Mutating a minibinder against a Campylobacter concisus response regulator

The target was a response regulator transcription factor from Campylobacter concisus, possibly a single domain of it: MKKILLLSSDFEQNVILNASLYRFGFRMIQLKSASEVIKDFECGNRYDLYVFDVKARNLNLDLVKFIRDSQNITPIMLLLDVSVPSVFKRIYYARVNDFIIKPFCPEEFLFHVFRLCKVLLGSKFELKNGLVFDKDS

The starting design was a minibinder of 80 residues: MSDDELLSPGEYPAGDPETMRRVFKAFKARGINDKDEAFEKLVKLTSKHSGISESSLRKFENFRKTFSILYEVFEEIDKN

In silico complex, binder last:
Amino acid sequence: MKKILLLSSDFEQNVILNASLYRFGFRMIQLKSASEVIKDFECGNRYDLYVFDVKARNLNLDLVKFIRDSQNITPIMLLLDVSVPSVFKRIYYARVNDFIIKPFCPEEFLFHVFRLCKVLLGSKFELKNGLVFDKDS
Amino acid sequence: MSDDELLSPGEYPAGDPETMRRVFKAFKARGINDKDEAFEKLVKLTSKHSGISESSLRKFENFRKTFSILYEVFEEIDKN
């Protein structure tokens, strides 16, 4: 079972993402602040993916640096509230593995999660908006 | 190297800077310097390796958006 940590205070988004992940057997743990994530990490909790909901105009990558300085290589994906061209070099050099810019649909989010968690899709299926995913792997 | 060797089964490169950098370098080595041409090849490669249809990839606003962002970032890095 794959475990995902979501750092976000966007309640409506988080309900939708959790429901989408649950359908595919993922467990999502939600925290609301970087300090909660640091405490959780120091308690020895580990995940298959970190998803950090961040603000691009005041981008703070200190949490990413904390995780990487601890020699943890778990994939990190950012959810960015807007596109700000000047931040993407910083994201690249911080060893962030992926990012998605809002708005996005749950299907896009799921595809990024499948890719980062190395979930291989073995057969195709359709979602209600016409997207096709392979489900078996 | 053929296009089929640029991605592993299941890879979806958009939003993944490391994979995108590898793909862009390979495209340039093969003489693909036009951004629109590069996007079209990426759509085909991603569809083949991920199982997501090309039409679905084009509906993902973030697939084209993140491609465009990373294309510009890497063009800037490569000039220095």
């Amino acid at each position: 079972m794959k475990k995902i940590l979501l750092l976000s205070s966007d309640f409506e988004q988080n309900v939708i993402l959790n429901a989408s992940l649950y359908r595919f057997g993922f467990r999502m743990i939600q925290l609301k602040s970087a300090s909660e994530v640091i405490k959780d990490f120091e308690c020895g909790n580990r995940y298959d993916l970190y998803v950090f909901d961040v603000k691009a105009r005041n981008l703070n990558l200190d949490l990413v640096k904390f995780i990487r300085d601890s020699q943890n290589i778990t994939p990190i994906m950012l959810l960015l509230d807007v596109s700000v061209p000047s931040v993407f070099k910083r994201i690249y050099y911080a060893r962030v593995n992926d990012f998605i810019i809002k708005p996005f649909c749950p299907e896009e989010f799921l595809f990024h999660v499948f890719r980062l968690c190395k979930v291989l899709l073995g057969s195709k299926f359709e979602l209600k908006n016409g997207l096709v995913f392979d489900k078996d792997s | 190297m053929s296009d089929d060797e640029l991605l592993s089964p299941g890879e979806y490169p958009a939003g993944d800077p490391e994979t995108m950098r590898r793909v862009f370098k390979a495209f340039k080595a093969r003489g693909i310097n036009d951004k629109d041409e590069a996007f079209e090849k990426l759509v085909k490669l991603t569809s083949k390796h991920s199982g997501i249809s090309e039409s679905s990839l084009r509906k993902f606003e973030n697939f084209r958006k993140t491609f465009s962002i990373l294309y510009e970032v890497f063009e800037e890095i490569d000039k220095n």

All structures and effects on binding described here came from computation, not from measurement. Residues named below belong to the binder if numbered up to 80, and to the target if numbered higher.

At one side of the site, the binder's fourth helix lay along the target's hydrophobic Phe88, Tyr92, Phe99, Ile100 and Ile101. The loop before that helix met target Glu107 and Glu108, while a loop near the binder's N-terminus reached target Phe111, His112 and Arg115. Each mutant was built on, and compared with, the best design so far, called the baseline.

1. Gly15Gln with Ile77Leu was predicted to be strongly deleterious. In the baseline, Gly15 in the N-terminal loop made a backbone-to-backbone hydrogen bond with target Phe99, and Ile77 in helix 4 rested against Tyr92. The mutant could not be placed reliably on the target. A side chain may be hard to fit where glycine approaches so closely, but the two mutations could not be judged separately.

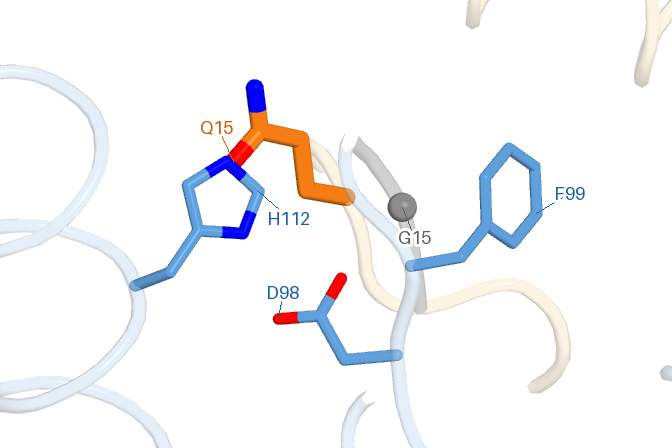
Gly15Gln is overlaid on the baseline pose, with the old residue in gray, the new side chain in orange and target Asp98, Phe99 and His112 in blue. Here and below, any dashes link polar atoms that lie close in one sampled model; some don't hold up in repeat predictions, and the text doesn't count them.

2. The mutant carrying Gly15His and Phe60Arg was expected to be a much weaker binder. Besides replacing the same glycine, it removed the ring that lay against target Glu107 and Glu108 from the loop before helix 4. Arginine might seem a natural partner for those acids, yet no dependable binding mode emerged.

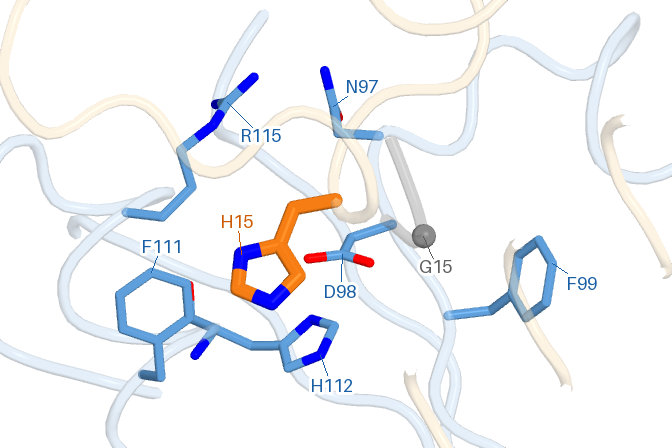
Gly15His is superimposed on the baseline pose near target Asn97, Phe99, His112 and Arg115.

3. Glu11Arg and Lys59Glu gave a design that was inferior by the score. Loop residue Glu11 had only grazed target Arg115, and its replacement found no lasting partner. Position 59 in helix 3 had none before or after. Binder Tyr12, however, lost its contact with Phe111, so a positive charge near Arg115 may have disturbed the loop.

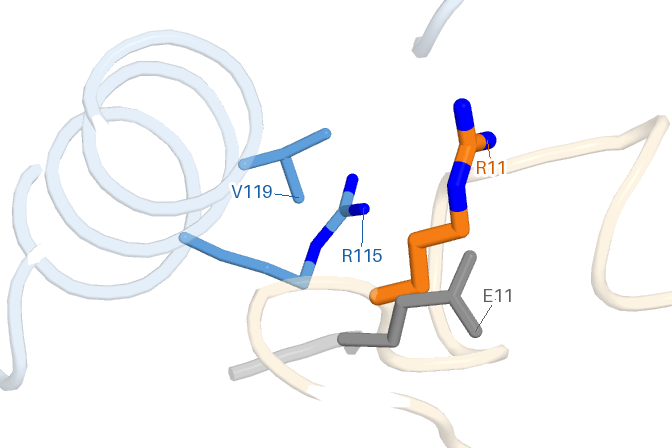
Glu11Arg is shown with target Arg115 and Val119.

4. Combining Tyr12Leu with Ile69Tyr was predicted to be highly deleterious. Tyr12 had spread its contacts over target Phe111, His112 and Arg115, while Ile69 in helix 4 touched Phe88. The new complex was too uncertain to interpret. Losing a broad ring in the loop, crowding the helix face, or both could have been responsible.

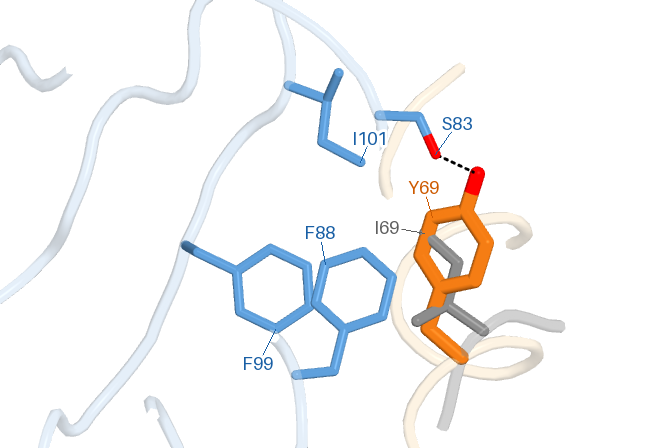
Ile69Tyr appears among target Ser83, Phe88, Phe99 and Ile101.

5. Asp16His with Ile77Met was expected to make a weaker binder. Loop residue Asp16 had formed a salt bridge with target Arg115. Histidine hydrogen-bonded to that arginine and to the Asn97 backbone, but this mostly neutral side chain did not preserve the charge pair. Met77 gave up Tyr92 and merely brushed Lys89. The new hydrogen bonds apparently did not repay these losses.

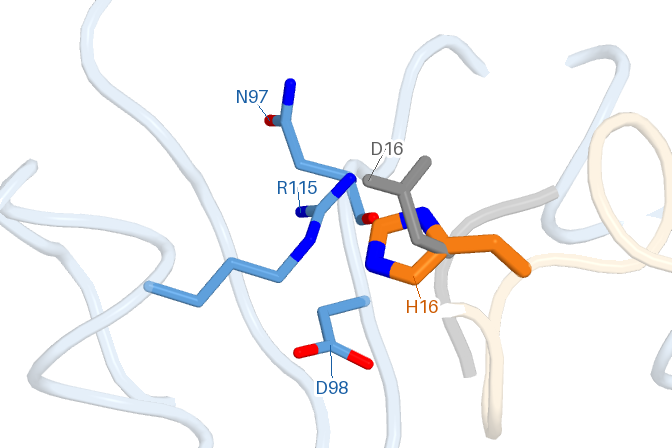
Asp16His is drawn beside target Asn97, Asp98 and Arg115.

6. By the score, the Thr66Leu and Phe74Val mutant was far inferior, so the starting design remained the baseline. Both positions lay in helix 4, with Thr66 against target Phe99 and Phe74 against Tyr92. No trustworthy pose was found. Both replacements were hydrophobic, which suggested that size and shape also mattered on this face.

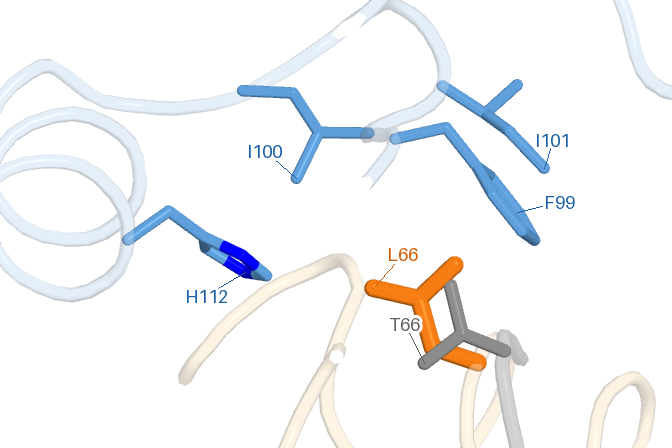
Thr66Leu is shown near target Phe99, Ile100, Ile101 and His112.

7. Pro13Val together with Glu61Ser was predicted to be beneficial. Glu61, just before helix 4, had hydrogen-bonded to target Glu108 only through its backbone. Serine kept that bond and added others to Glu108 and the Pro103 backbone, plausibly also relieving repulsion between two acids. Val13 lightly touched Arg115, where proline had made no steady contact. Elsewhere, the binder's Ala14 backbone bonded to His112 and Phe60 reached Cys105, while Tyr12 stopped packing against Arg115. Serine offered the clearer explanation, though it was not tested alone. Both mutations entered the baseline.

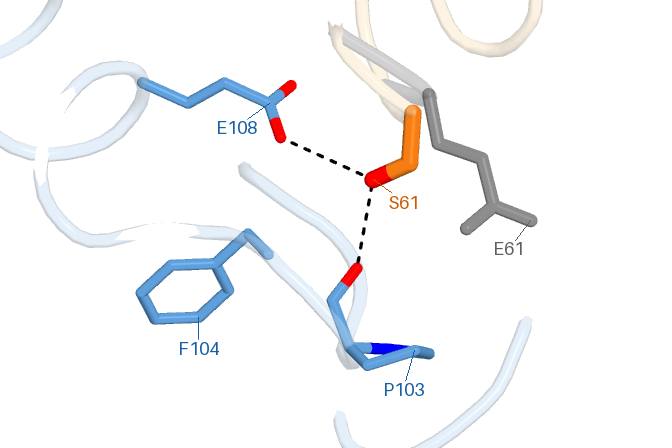
Glu61Ser appears with target Pro103, Phe104 and Glu108.

8. With Glu18Phe and Phe60Ser, the design was expected to be a far weaker binder. Phe60 had nestled against target Cys105, Glu108 and Phe111, whereas serine scarcely reached Glu108. The binder shifted, and Ser61 lost its bond to Pro103 and its backbone bond to Glu108. In helix 1, the previously unengaged position 18 gained contact with Arg95, evidently too little to compensate.

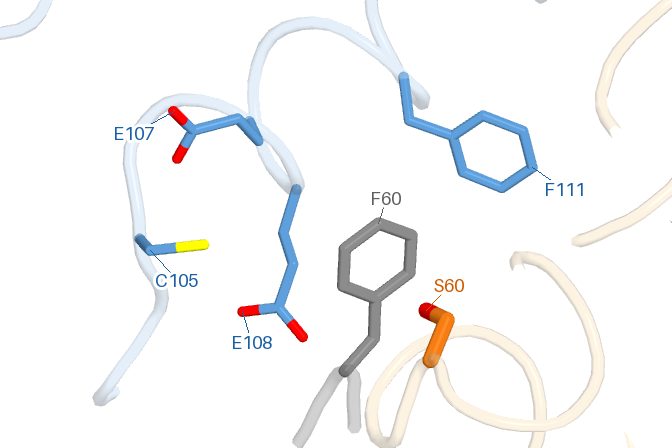
Phe60Ser is drawn with target Cys105, Glu107, Glu108 and Phe111.

9. Ala14Glu paired with Phe60Ser was greatly inferior by the score. The mutations altered the loop residue whose backbone bonded to target His112 and again removed the ring beside Phe111. Because the mutant's placement was uncertain, there were no new contacts to explain the result.

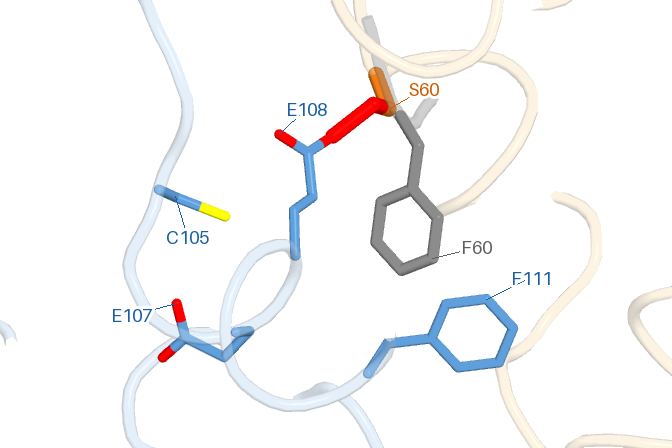
Target Cys105, Glu107, Glu108 and Phe111 are shown around Phe60Ser.

10. Asp16Tyr and Ile69Leu were jointly predicted to be deleterious. Tyrosine lay against target Arg115 and Leu116 but could not form the salt bridge, and the neighbouring binder residues Ala14 and Gly15 lost their backbone hydrogen bonds. Leu69 kept Phe88 while exchanging Phe99 for Pro85. New bonds from binder Glu18 and Arg21 to Tyr92 did not appear to offset these changes.

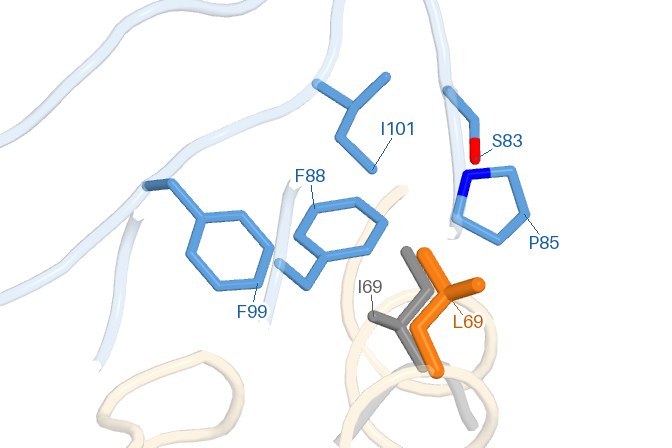
Ile69Leu is shown near target Pro85, Phe88 and Phe99.

11. Ala14Glu plus Ile69Leu was expected to yield a much weaker binder. Glu14 formed a salt bridge with target Lys118, and its backbone bonded to Arg115 instead of His112. Leu69 touched Pro85 and Phe99 but left Phe88. The pose moved, and binder Tyr12 came away from Phe111 and His112. An attractive new charge pair can thus accompany a poorer predicted fit overall.

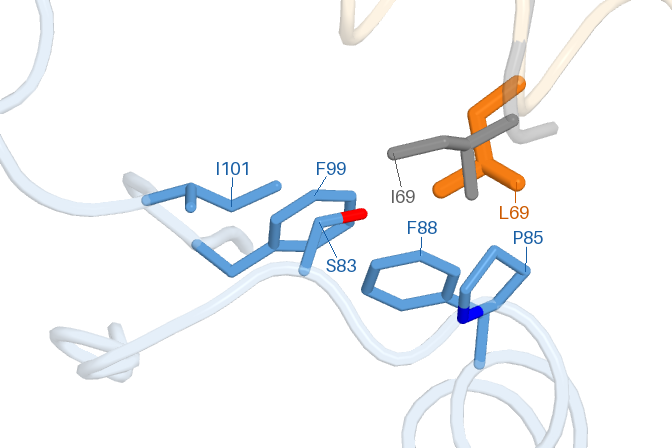
Ile69Leu appears with target Ser83, Pro85, Phe88, Phe99 and Ile101.

12. The mutant with Pro17Thr and Glu72Lys was superior by the score. In helix 1, Thr17 retained proline's contact with target Tyr92 and added a hydrogen bond to the Val96 backbone and a backbone-to-backbone bond with Asn97. Threonine has both a hydroxyl and an amide hydrogen that proline lacks, a likely reason for the gain. Position 72 in helix 4 made no steady contact in either form, though its charge reversal could have contributed. Binder Tyr12 regained packing with Arg115, Ala14 met Phe111 and Val73 met Phe88. The Tyr12 contact with His112, the Phe60 contact with Cys105 and the Gly15 bond to Phe99 disappeared, so these seemed dispensable. Both mutations were carried forward into the baseline.

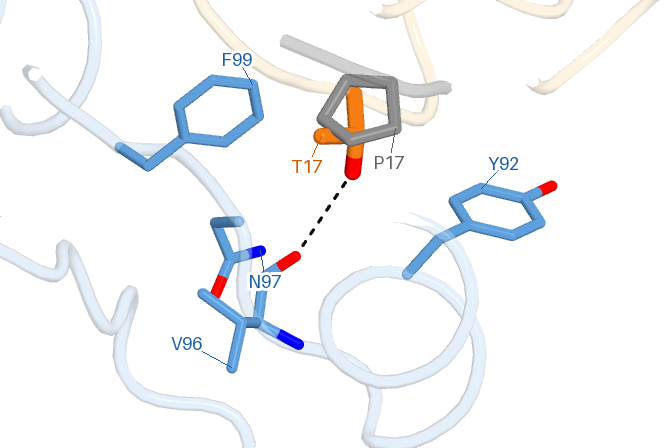
Pro17Thr is drawn beside target Tyr92, Val96, Asn97 and Phe99.

13. Introducing Asp16Tyr and Thr19Val was predicted to be deleterious. Target Arg115 had been held by a salt bridge from Asp16 and a hydrogen bond from Thr19 in helix 1. Tyrosine still leaned on the arginine and gained a backbone bond with Asn97, but valine, lacking a hydroxyl, made only glancing contact. Binder Tyr12 and Ala14 also slipped off Phe111. As with the earlier Asp16 replacements, the result suggested that Arg115 preferred an acidic partner.

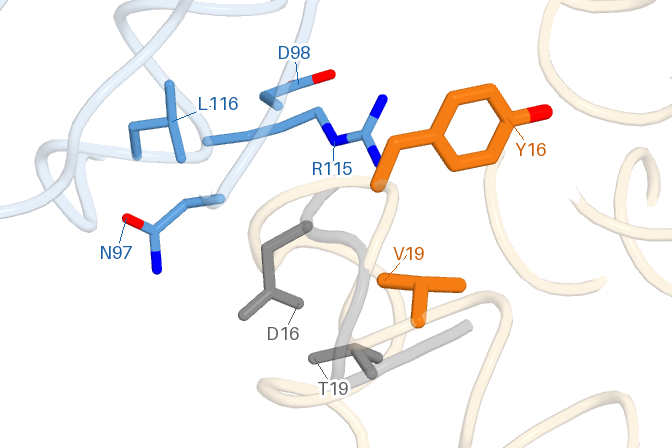
Asp16Tyr and Thr19Val are shown with target Asn97, Asp98, Arg115 and Leu116.

14. Asn62Phe with Lys65Tyr was expected to produce a far weaker binder. At the start of helix 4, Asn62 had hydrogen-bonded to the target's Ile101 backbone and, through its own backbone, to Glu108, while Lys65 lay on Ile101. In the displaced mutant, Phe62 met Arg115 instead, and Tyr65 covered Phe88, Phe99 and Ile101. The added aromatic contact probably could not replace the polar bonds that had positioned the helix.

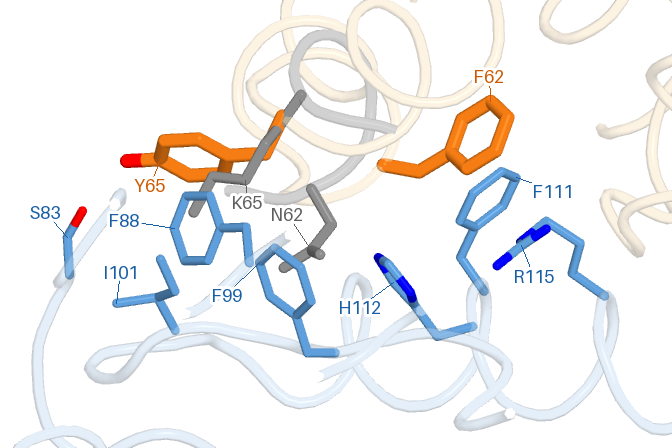
Asn62Phe and Lys65Tyr appear near target Phe88, Phe99, Ile101 and Arg115, with the baseline binder overlaid on the new pose.

15. Arg21Lys and Ile69Leu left the design far inferior by the score. Lys21 in helix 1 hydrogen-bonded to target Tyr92, which arginine had only skimmed, and Leu69 kept both Phe88 and Phe99. Binder Ala14 lost its contact with Phe111, but the contacts did not explain so large a drop from such conservative mutations.

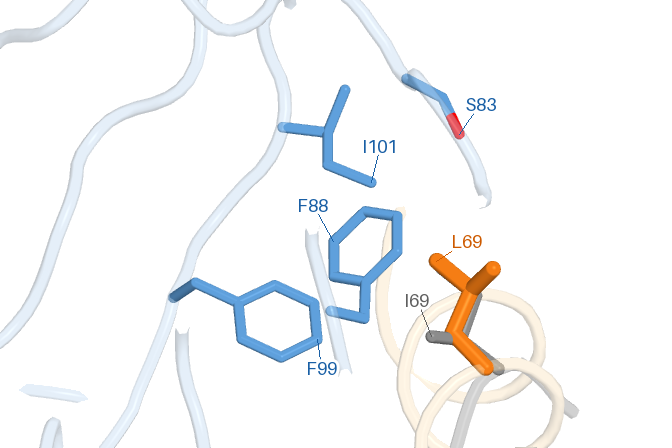
Ile69Leu is drawn among target Ser83, Phe88, Phe99 and Ile101.

16. The pairing of Glu11Asn and Phe60Ser was predicted to be severely deleterious. In this baseline, Glu11 formed a salt bridge with target Arg115, and Phe60 sat among Glu107, Glu108, Phe111 and Leu127. Asparagine held no steady contact, and serine hardly touched Glu108. The binder moved, with Tyr12 and Ala14 leaving Phe111, as though both loops had lost support.

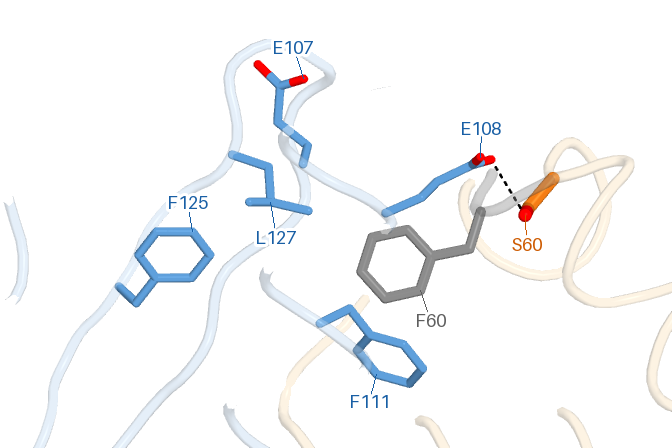
Phe60Ser is shown with target Glu107, Glu108, Phe111, Phe125 and Leu127.

17. A mutant bearing Phe60Ser and Ile69Leu was expected to be a much weaker binder. Ser60 again kept only a faint contact with target Glu108, the pose changed, and binder Ser61 lost its bond to Pro103. Leu69 added Ser83, Val84 and Pro85 to its aromatic partners, but this wider contact seemed no substitute for the original fit.

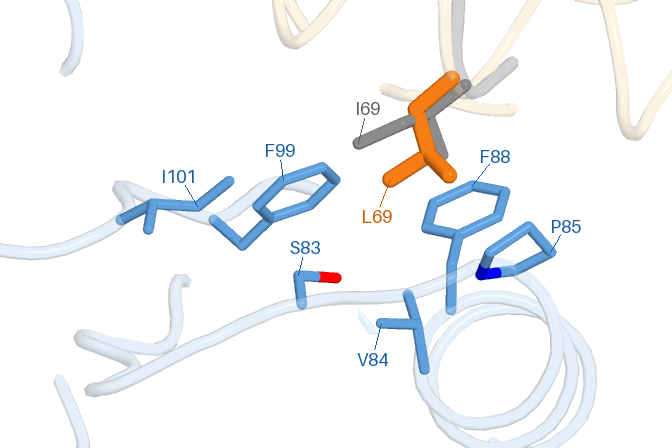
Ile69Leu appears beside target Ser83, Val84, Pro85, Phe88 and Phe99.

The best design overall was mutant 12, which carried Pro13Val, Pro17Thr, Glu61Ser and Glu72Lys. It was expected to be a much stronger binder than the starting design, and its interface was predicted with confidence.

Its sequence was: MSDDELLSPGEYVAGDTETMRRVFKAFKARGINDKDEAFEKLVKLTSKHSGISESSLRKFSNFRKTFSILYKVFEEIDKN

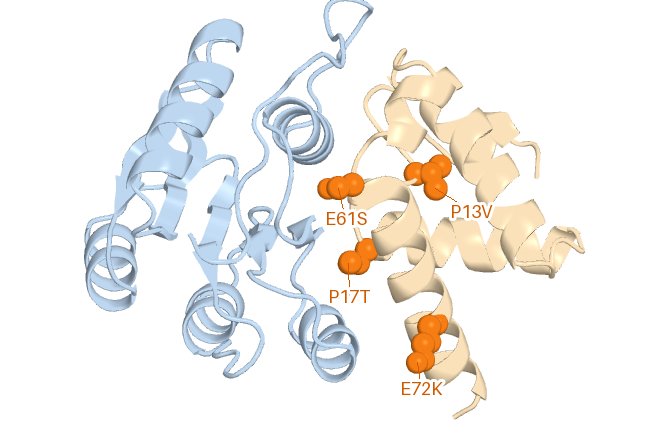
The whole final complex is shown with the target in pale blue, the binder in pale orange and the side chains that differ from the start as orange spheres.

Because mutations always came in pairs, the preferences of single positions remained inferences. Around target Arg115, the predictions favored acidic side chains at binder positions 11 and 16 and a hydroxyl at 19. Against target Phe111, they favored the aromatic rings of Tyr12 and Phe60. Where the target exposed its backbone, they favored small polar residues: Thr17 at Val96 and Asn97, Ser61 at Pro103, and Asn62 at Ile101, the last two also bonding to Glu108. Along target Phe88, Tyr92 and Phe99, they favored keeping the helix 4 face formed by Thr66 and the hydrophobic Ile69, Leu70, Val73, Phe74 and Ile77.

The predictions disfavored every mutant that replaced Phe60, removed an acid facing Arg115, gave Gly15 a side chain or put glutamate at 14. The same held for bulky rings at 62 and 65 together, and for reshaping the helix 4 face, even from isoleucine to leucine. Overall, they favored adding hydrogen bonds to the target's backbone while preserving the existing aromatic packing and charge pairs.